User: The target is Polycomb group RING finger protein 1, from Sauria.

Target sequence: MASPPPGGPMAIAMRLRNQLQAVYKMDPLRNEEEVKVKMKELNEHIVCFLCAGYFIDATTITECLHTFCKSCIVKFLQTSKYCPLCSTKIHETQPLLNLKLDRVMQDIVYKLVPGLQESK

Starting nanobody, numbered sequentially along the chain: QVQLVESGGGSVQAGGSLRLSCAASGSISRFDIMGWYRQAPGKQRELVAAINNSGLTMYADFVKGRFTISRDNAKNTVYLQMNSLKPEDTAVYYCKATELGDESGRGVADYWGQGTQVTVSS

Predicted starting complex, target first:
Amino acid sequence: MASPPPGGPMAIAMRLRNQLQAVYKMDPLRNEEEVKVKMKELNEHIVCFLCAGYFIDATTITECLHTFCKSCIVKFLQTSKYCPLCSTKIHETQPLLNLKLDRVMQDIVYKLVPGLQESK
Amino acid sequence: QVQLVESGGGSVQAGGSLRLSCAASGSISRFDIMGWYRQAPGKQRELVAAINNSGLTMYADFVKGRFTISRDNAKNTVYLQMNSLKPEDTAVYYCKATELGDESGRGVADYWGQGTQVTVSS
């Protein structure tokens, strides 16, 4: 039963949290490889590829919807106009115009990773 | 001078496996990001998989667990293990390596290989 709409930010957060709780309460007979796969799937949604840390000021490229830390993507785009992951051109001349701060994604990350907001 | 050389492409029957390798010249000790892209006839080049210097990986949705990217930092080499190959995987596969810029103004630099053909027969 999904209280929030499927695919929305809160539905994503609830699914990620349920997956994390399932990993934490895993049957002791499950192998380490299965645990690593579950954690890897979680990180694909909340970890910045440029710094390998959890998102800080999550910022999404509007042209391809890939998300990074604000500081990471702004630094990268000082000398590039292409997405670091998919190489999509972000803008012909001013790539910062096609960045959007994703406060909802950032709030989800803070709720999933206790203490992150305090340490920034 | 940085050069990327892909190898391991070829022809294989559907369901088969191939392992692609991409070796960088020794003029740079380490790239920050390495990845594999592909371009099929009549389609745009698309990301297949990427791996950063911390070992974090990202895969395109169409991979669905069939491919695995890995890197050997000592050899400046990135690999793509491709299992359960399908005719739809037929494409030229390109290696890409990226150096991130620094605070002193060195720019981001991307390097591309020349590509290796992968052909999957039904």

Expert: Every structure and binding outcome here comes from computed models of the interface, not from measurement.

User: The binder's Tyr59, in CDR2, has no steady target contact. With Tyr59Gln, does the binder hold on any differently?

Expert: Yes, it is predicted to lose much of its hold, and no reliable bound structure emerges. The contacts don't explain this, though the tyrosine may support the nanobody's own fold. The starting design remains the reference.

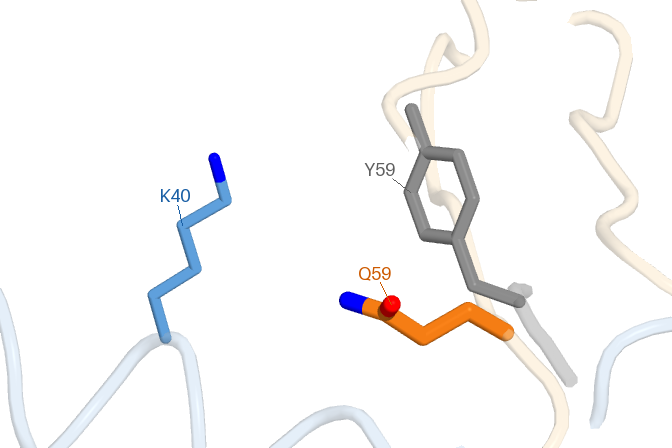
Tyr59Gln near target Lys40, with the old side chain gray, the new one orange and target residues blue. In every panel, a dashed line is a polar contact in that particular model; the discussion ignores those that don't recur across predictions.

User: Binder residues Ile33 in CDR1 and Ala50 in CDR2 both rest against the target's Phe49. Does Ile33Tyr + Ala50Leu compromise binding?

Expert: Yes, predicted binding falls sharply, so the reference stays. The complex cannot be modelled with confidence. Two larger side chains may crowd Phe49, but neither can be blamed individually.

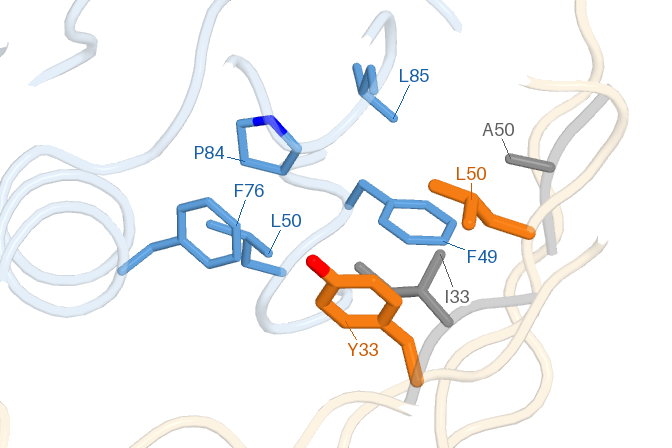
Ile33Tyr + Ala50Leu with target Phe49, Leu50, Phe76, Pro84 and Leu85.

User: Ile33 meets the target's Phe49, while Ser54 in CDR2 only grazes its Ala52. Would Ile33Leu + Ser54Met hurt the binder's grip?

Expert: No, the predicted grip improves, and this variant becomes the reference. Leu33 keeps the Phe49 contact, and Met54 lies against the target's Cys51 and Ala52. The longer, nonpolar methionine plausibly covers more surface, although the two substitutions share the credit.

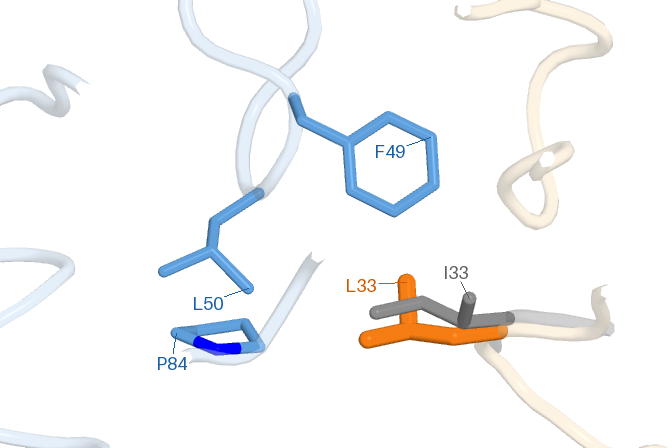
Ile33Leu with target Phe49, Leu50 and Pro84.

User: In CDR3, Leu100 and Val108 both touch the target's Phe76. Val108 also meets its Ser80 and makes a backbone hydrogen bond to its Thr79. Is Leu100Val + Val108Ile a stronger or weaker binder than the reference?

Expert: A much weaker one by prediction, so it is dropped. No dependable pose is found. Shortening one side chain while enlarging the other may spoil the fit around Phe76.

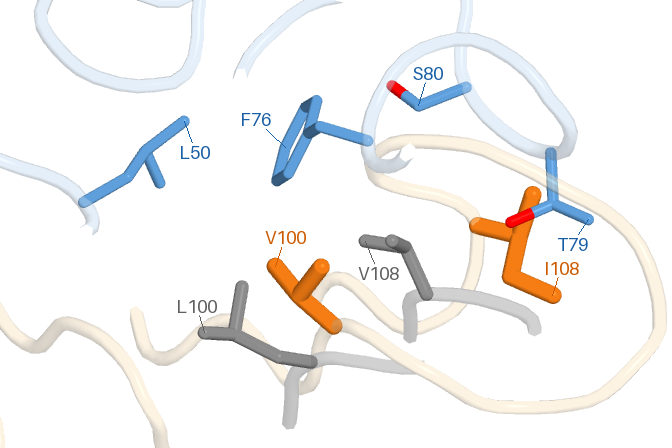
Leu100Val + Val108Ile laid onto the reference pose, with target Leu50, Phe76, Thr79 and Ser80.

User: Asn52 in CDR2 touches the target's Phe49 and hydrogen-bonds to its backbone, while Glu103 in CDR3 has no consistent contact. Does Asn52Ala + Glu103Trp change the binder's hold?

Expert: Yes, the modelled hold is far poorer, and the reference stands. The binder's placement becomes uncertain. Alanine's side chain cannot make that hydrogen bond, a likely cost, but the tryptophan may also contribute.

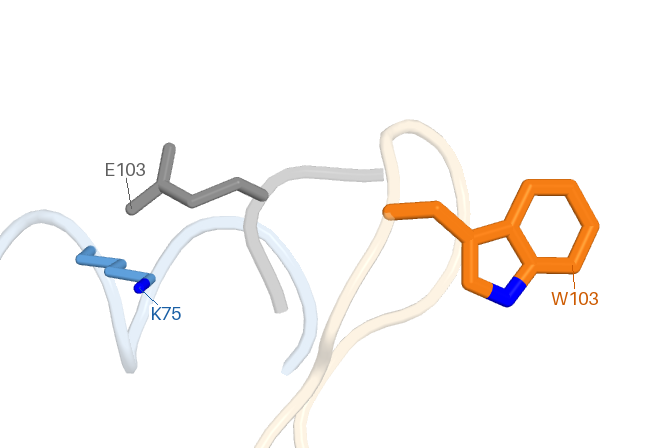
Glu103Trp laid onto the reference pose, with target Lys75.

User: Ala50 sits against the target's Phe49, and Lys96 in CDR3 hydrogen-bonds to its Ser87. Does Ala50Trp + Lys96Trp compromise binding?

Expert: Yes, severely in the prediction, and neither substitution is kept. There is no convincing complex. Two bulky rings may not fit, and the lysine's hydrogen bond is given up too.

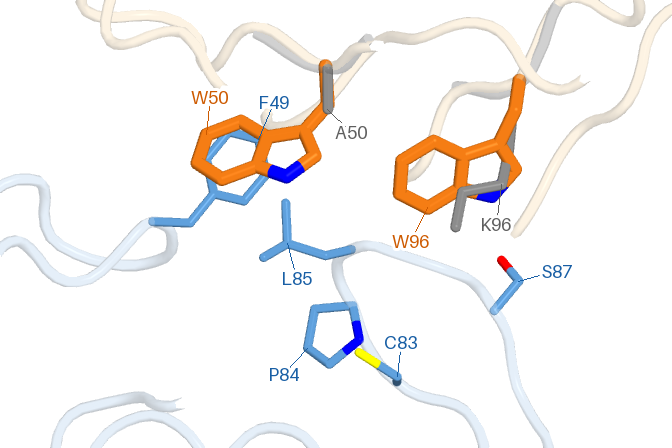
Ala50Trp + Lys96Trp laid onto the reference pose, with target Phe49, Cys83, Pro84, Leu85 and Ser87.

User: Leu56 in CDR2 packs against the target's Val47, Phe49 and Ala52. Would Leu56Pro hurt the grip?

Expert: Yes, it is expected to weaken binding, so leucine stays. Pro56 reaches only Ala52. The binder's Lys96 gains a hydrogen bond to the target's Pro84 backbone, and a backbone bond to target Thr79 shifts from Val108 to Gly105, with Val108 also leaving Ser80. Proline probably lacks the reach to cover this nonpolar patch.

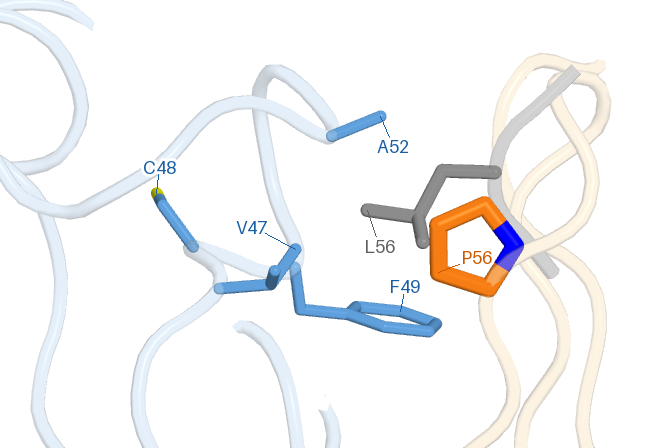
Leu56Pro with target Val47, Cys48, Phe49 and Ala52.

User: Gly101 in CDR3 makes no lasting target contact. Is the Gly101Tyr variant a stronger binder or a weaker one?

Expert: Neither; it is predicted to bind about equally, and the reference is unchanged. Tyr101 lies against the target's Lys75 and Phe76 and hydrogen-bonds to the Phe76 backbone. Why these extra contacts bring no clear gain is unexplained.

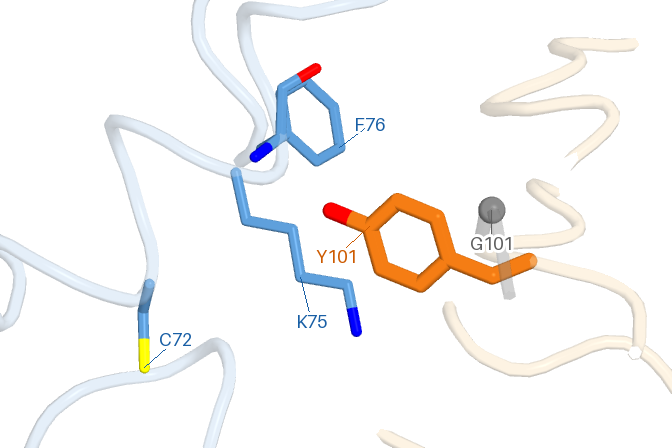
Gly101Tyr with the reference binder laid onto the new pose, alongside target Cys72, Lys75 and Phe76.

User: Leu33 and Asn52 both contact the target's Phe49, with Asn52 bonding to its backbone. With Leu33Ile + Asn52Thr, does the binder hold on differently?

Expert: Yes, its predicted hold is much worse, so both are discarded. No trustworthy pose appears. Since the starting design accommodates Ile33, suspicion falls on Thr52, whose shorter side chain may miss the backbone, though it is not tested alone.

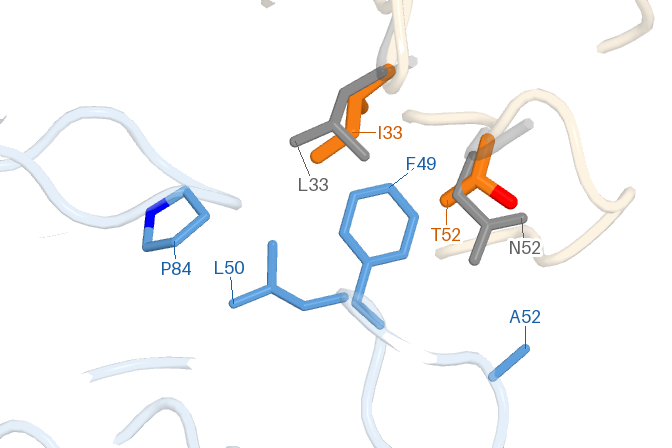
Leu33Ile + Asn52Thr laid onto the reference pose, with target Phe49, Leu50, Ala52 and Pro84.

User: Lys96 hydrogen-bonds to the target's Ser87. Does Lys96Arg compromise binding?

Expert: Yes, computed binding is weaker, and lysine is retained. Arg96 bonds instead to the backbones of the target's Cys83 and Pro84, and packs against Pro84 and Ser87. The binder's Thr98 picks up target Phe76, while Val108 loses Ser80. The charge is unchanged, so the larger tip may be nudging CDR3 into a poorer fit.

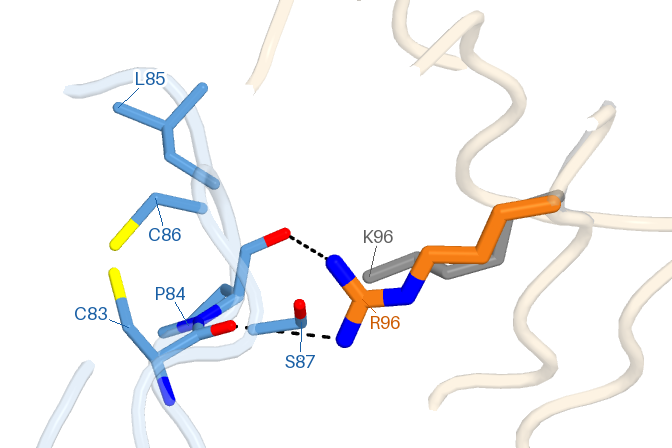
Lys96Arg with target Cys83, Pro84, Leu85, Cys86 and Ser87.

User: Leu100 rests on the target's Phe76. Would Leu100Tyr hurt the grip?

Expert: Yes, the modelled grip weakens, so the reference stays. Tyr100 touches the target's Leu50 as well as Phe76, the binder's Thr98 also reaches Phe76, and Lys96 bonds to the target's Pro84 backbone. These gains don't account for the decline; leucine's shape may simply suit the site better.

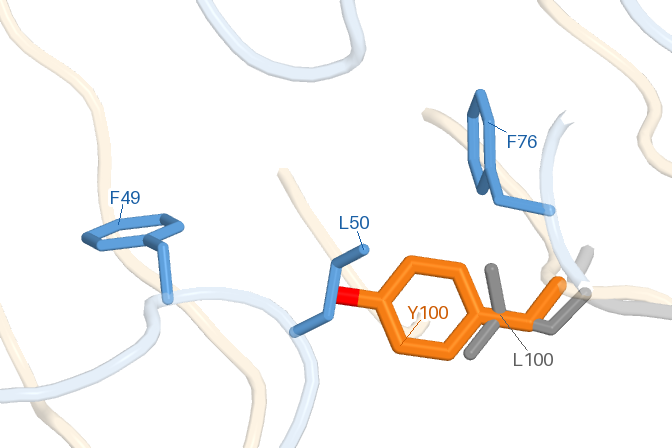
Leu100Tyr with target Phe49, Leu50 and Phe76.

User: Leu56 covers the target's Val47, Phe49 and Ala52. Which describes Leu56Phe better, stronger or weaker?

Expert: Far weaker, according to the prediction, and it is set aside. The model yields no reliable arrangement. Phenylalanine is also nonpolar, so its broad, rigid ring is the likelier problem.

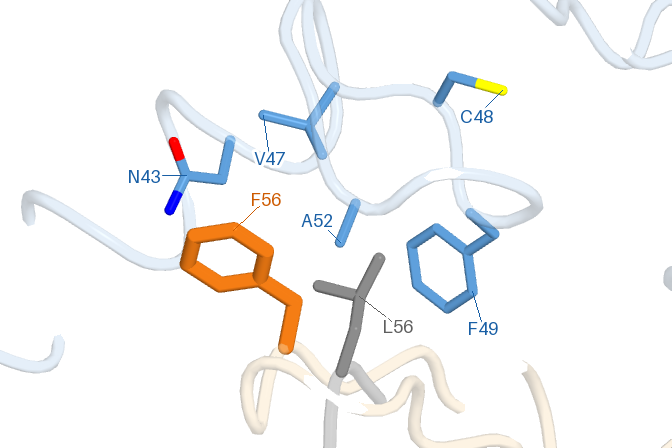
Leu56Phe with target Asn43, Val47, Cys48, Phe49 and Ala52.

User: At the same leucine, with the same three contacts, does Leu56Val alter the hold?

Expert: Yes, the predicted hold drops steeply, and Leu56 remains. Again the binding pose is uncertain. Valine is shorter and branches nearer the backbone. Together with proline and phenylalanine, it suggests that this site needs leucine's particular length and shape.

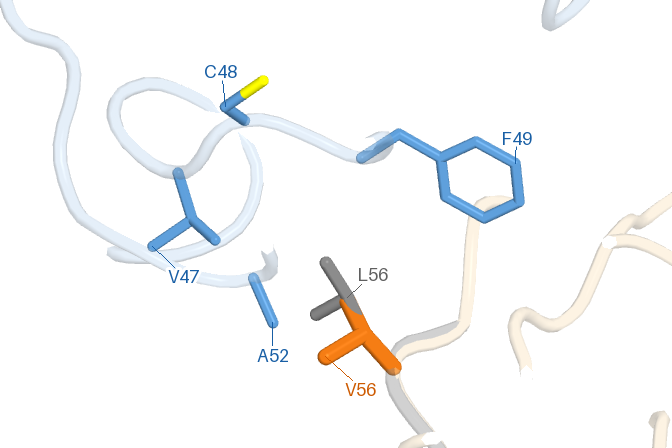
Leu56Val laid onto the reference pose, with target Val47, Cys48, Phe49 and Ala52.

User: Met58 in CDR2 lies against the target's Phe49 and Leu85. Does Met58Arg compromise binding?

Expert: No, it is a predicted improvement and becomes the reference. Arg58 keeps both contacts, adds packing against the target's Glu44, and hydrogen-bonds to the backbones of Glu44 and Val47, although Leu56 no longer touches Val47. Arginine's long stem probably stands in for methionine while its polar tip engages backbone carbonyls.

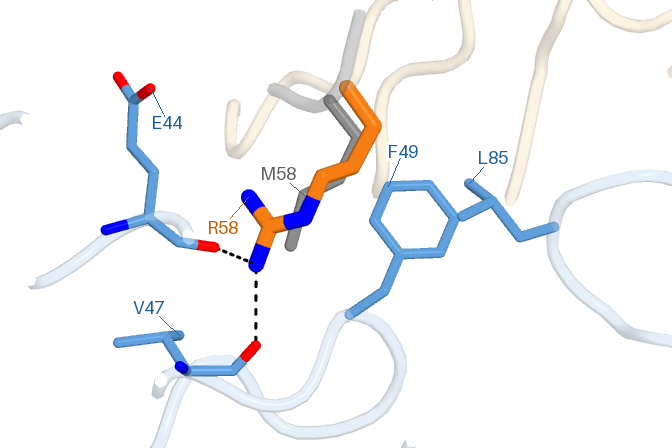
Met58Arg with target Glu44, Val47, Phe49 and Leu85.

User: Ala50 touches the target's Phe49. Would Ala50Tyr by itself hurt the grip?

Expert: Yes, predicted binding is far weaker, so alanine stays. No credible complex forms in the model. All three variants that enlarge this position fare badly, suggesting little spare room beside Phe49.

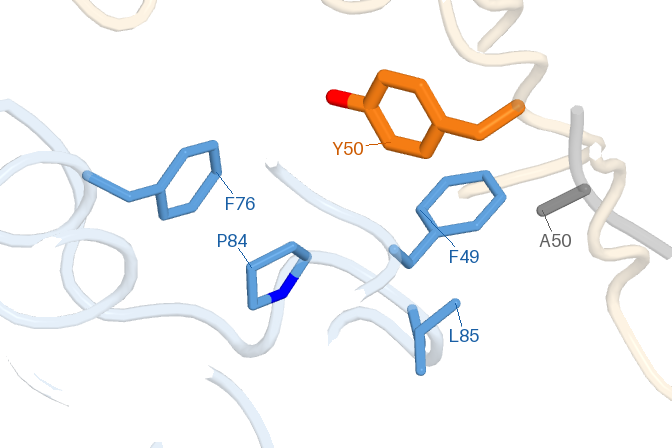
Ala50Tyr with target Phe49, Phe76, Pro84 and Leu85.

User: Which design is best overall, and what does this target want from a binder?

Expert: The best carries Ile33Leu + Ser54Met + Met58Arg. It has a confidently modelled interface and is predicted to bind far better than the start.

Final sequence: QVQLVESGGGSVQAGGSLRLSCAASGSISRFDLMGWYRQAPGKQRELVAAINNMGLTRYADFVKGRFTISRDNAKNTVYLQMNSLKPEDTAVYYCKATELGDESGRGVADYWGQGTQVTVSS

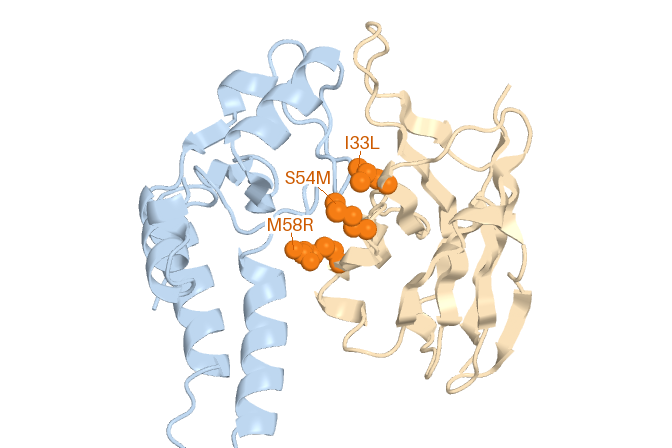
The final complex, with the target pale blue, the binder pale orange and side chains that differ from the start as orange spheres.

The predictions favor a close fit around the target's Phe49, made by the binder's Leu33, a small Ala50, a hydrogen-bonding Asn52, Leu56 and Arg58. Long side chains suit the edges of this patch, with nonpolar Met54 against target Cys51 and Ala52, and Arg58 bonding to the backbone at target Glu44 and Val47.

They also favor keeping the aliphatic Leu100 and Val108 on the target's Phe76, and Lys96 bonded to its Ser87. Framework residues Tyr37, Leu47 and Trp112, never varied here, meet the target's Leu85 to Ser87 stretch.

The predictions argue against bulk at binder position 50, reshaping Leu56, arginine at 96, tyrosine at 100, glutamine in place of Tyr59 and, less certainly, replacing Asn52. Extra contacts alone do not ensure better predicted binding.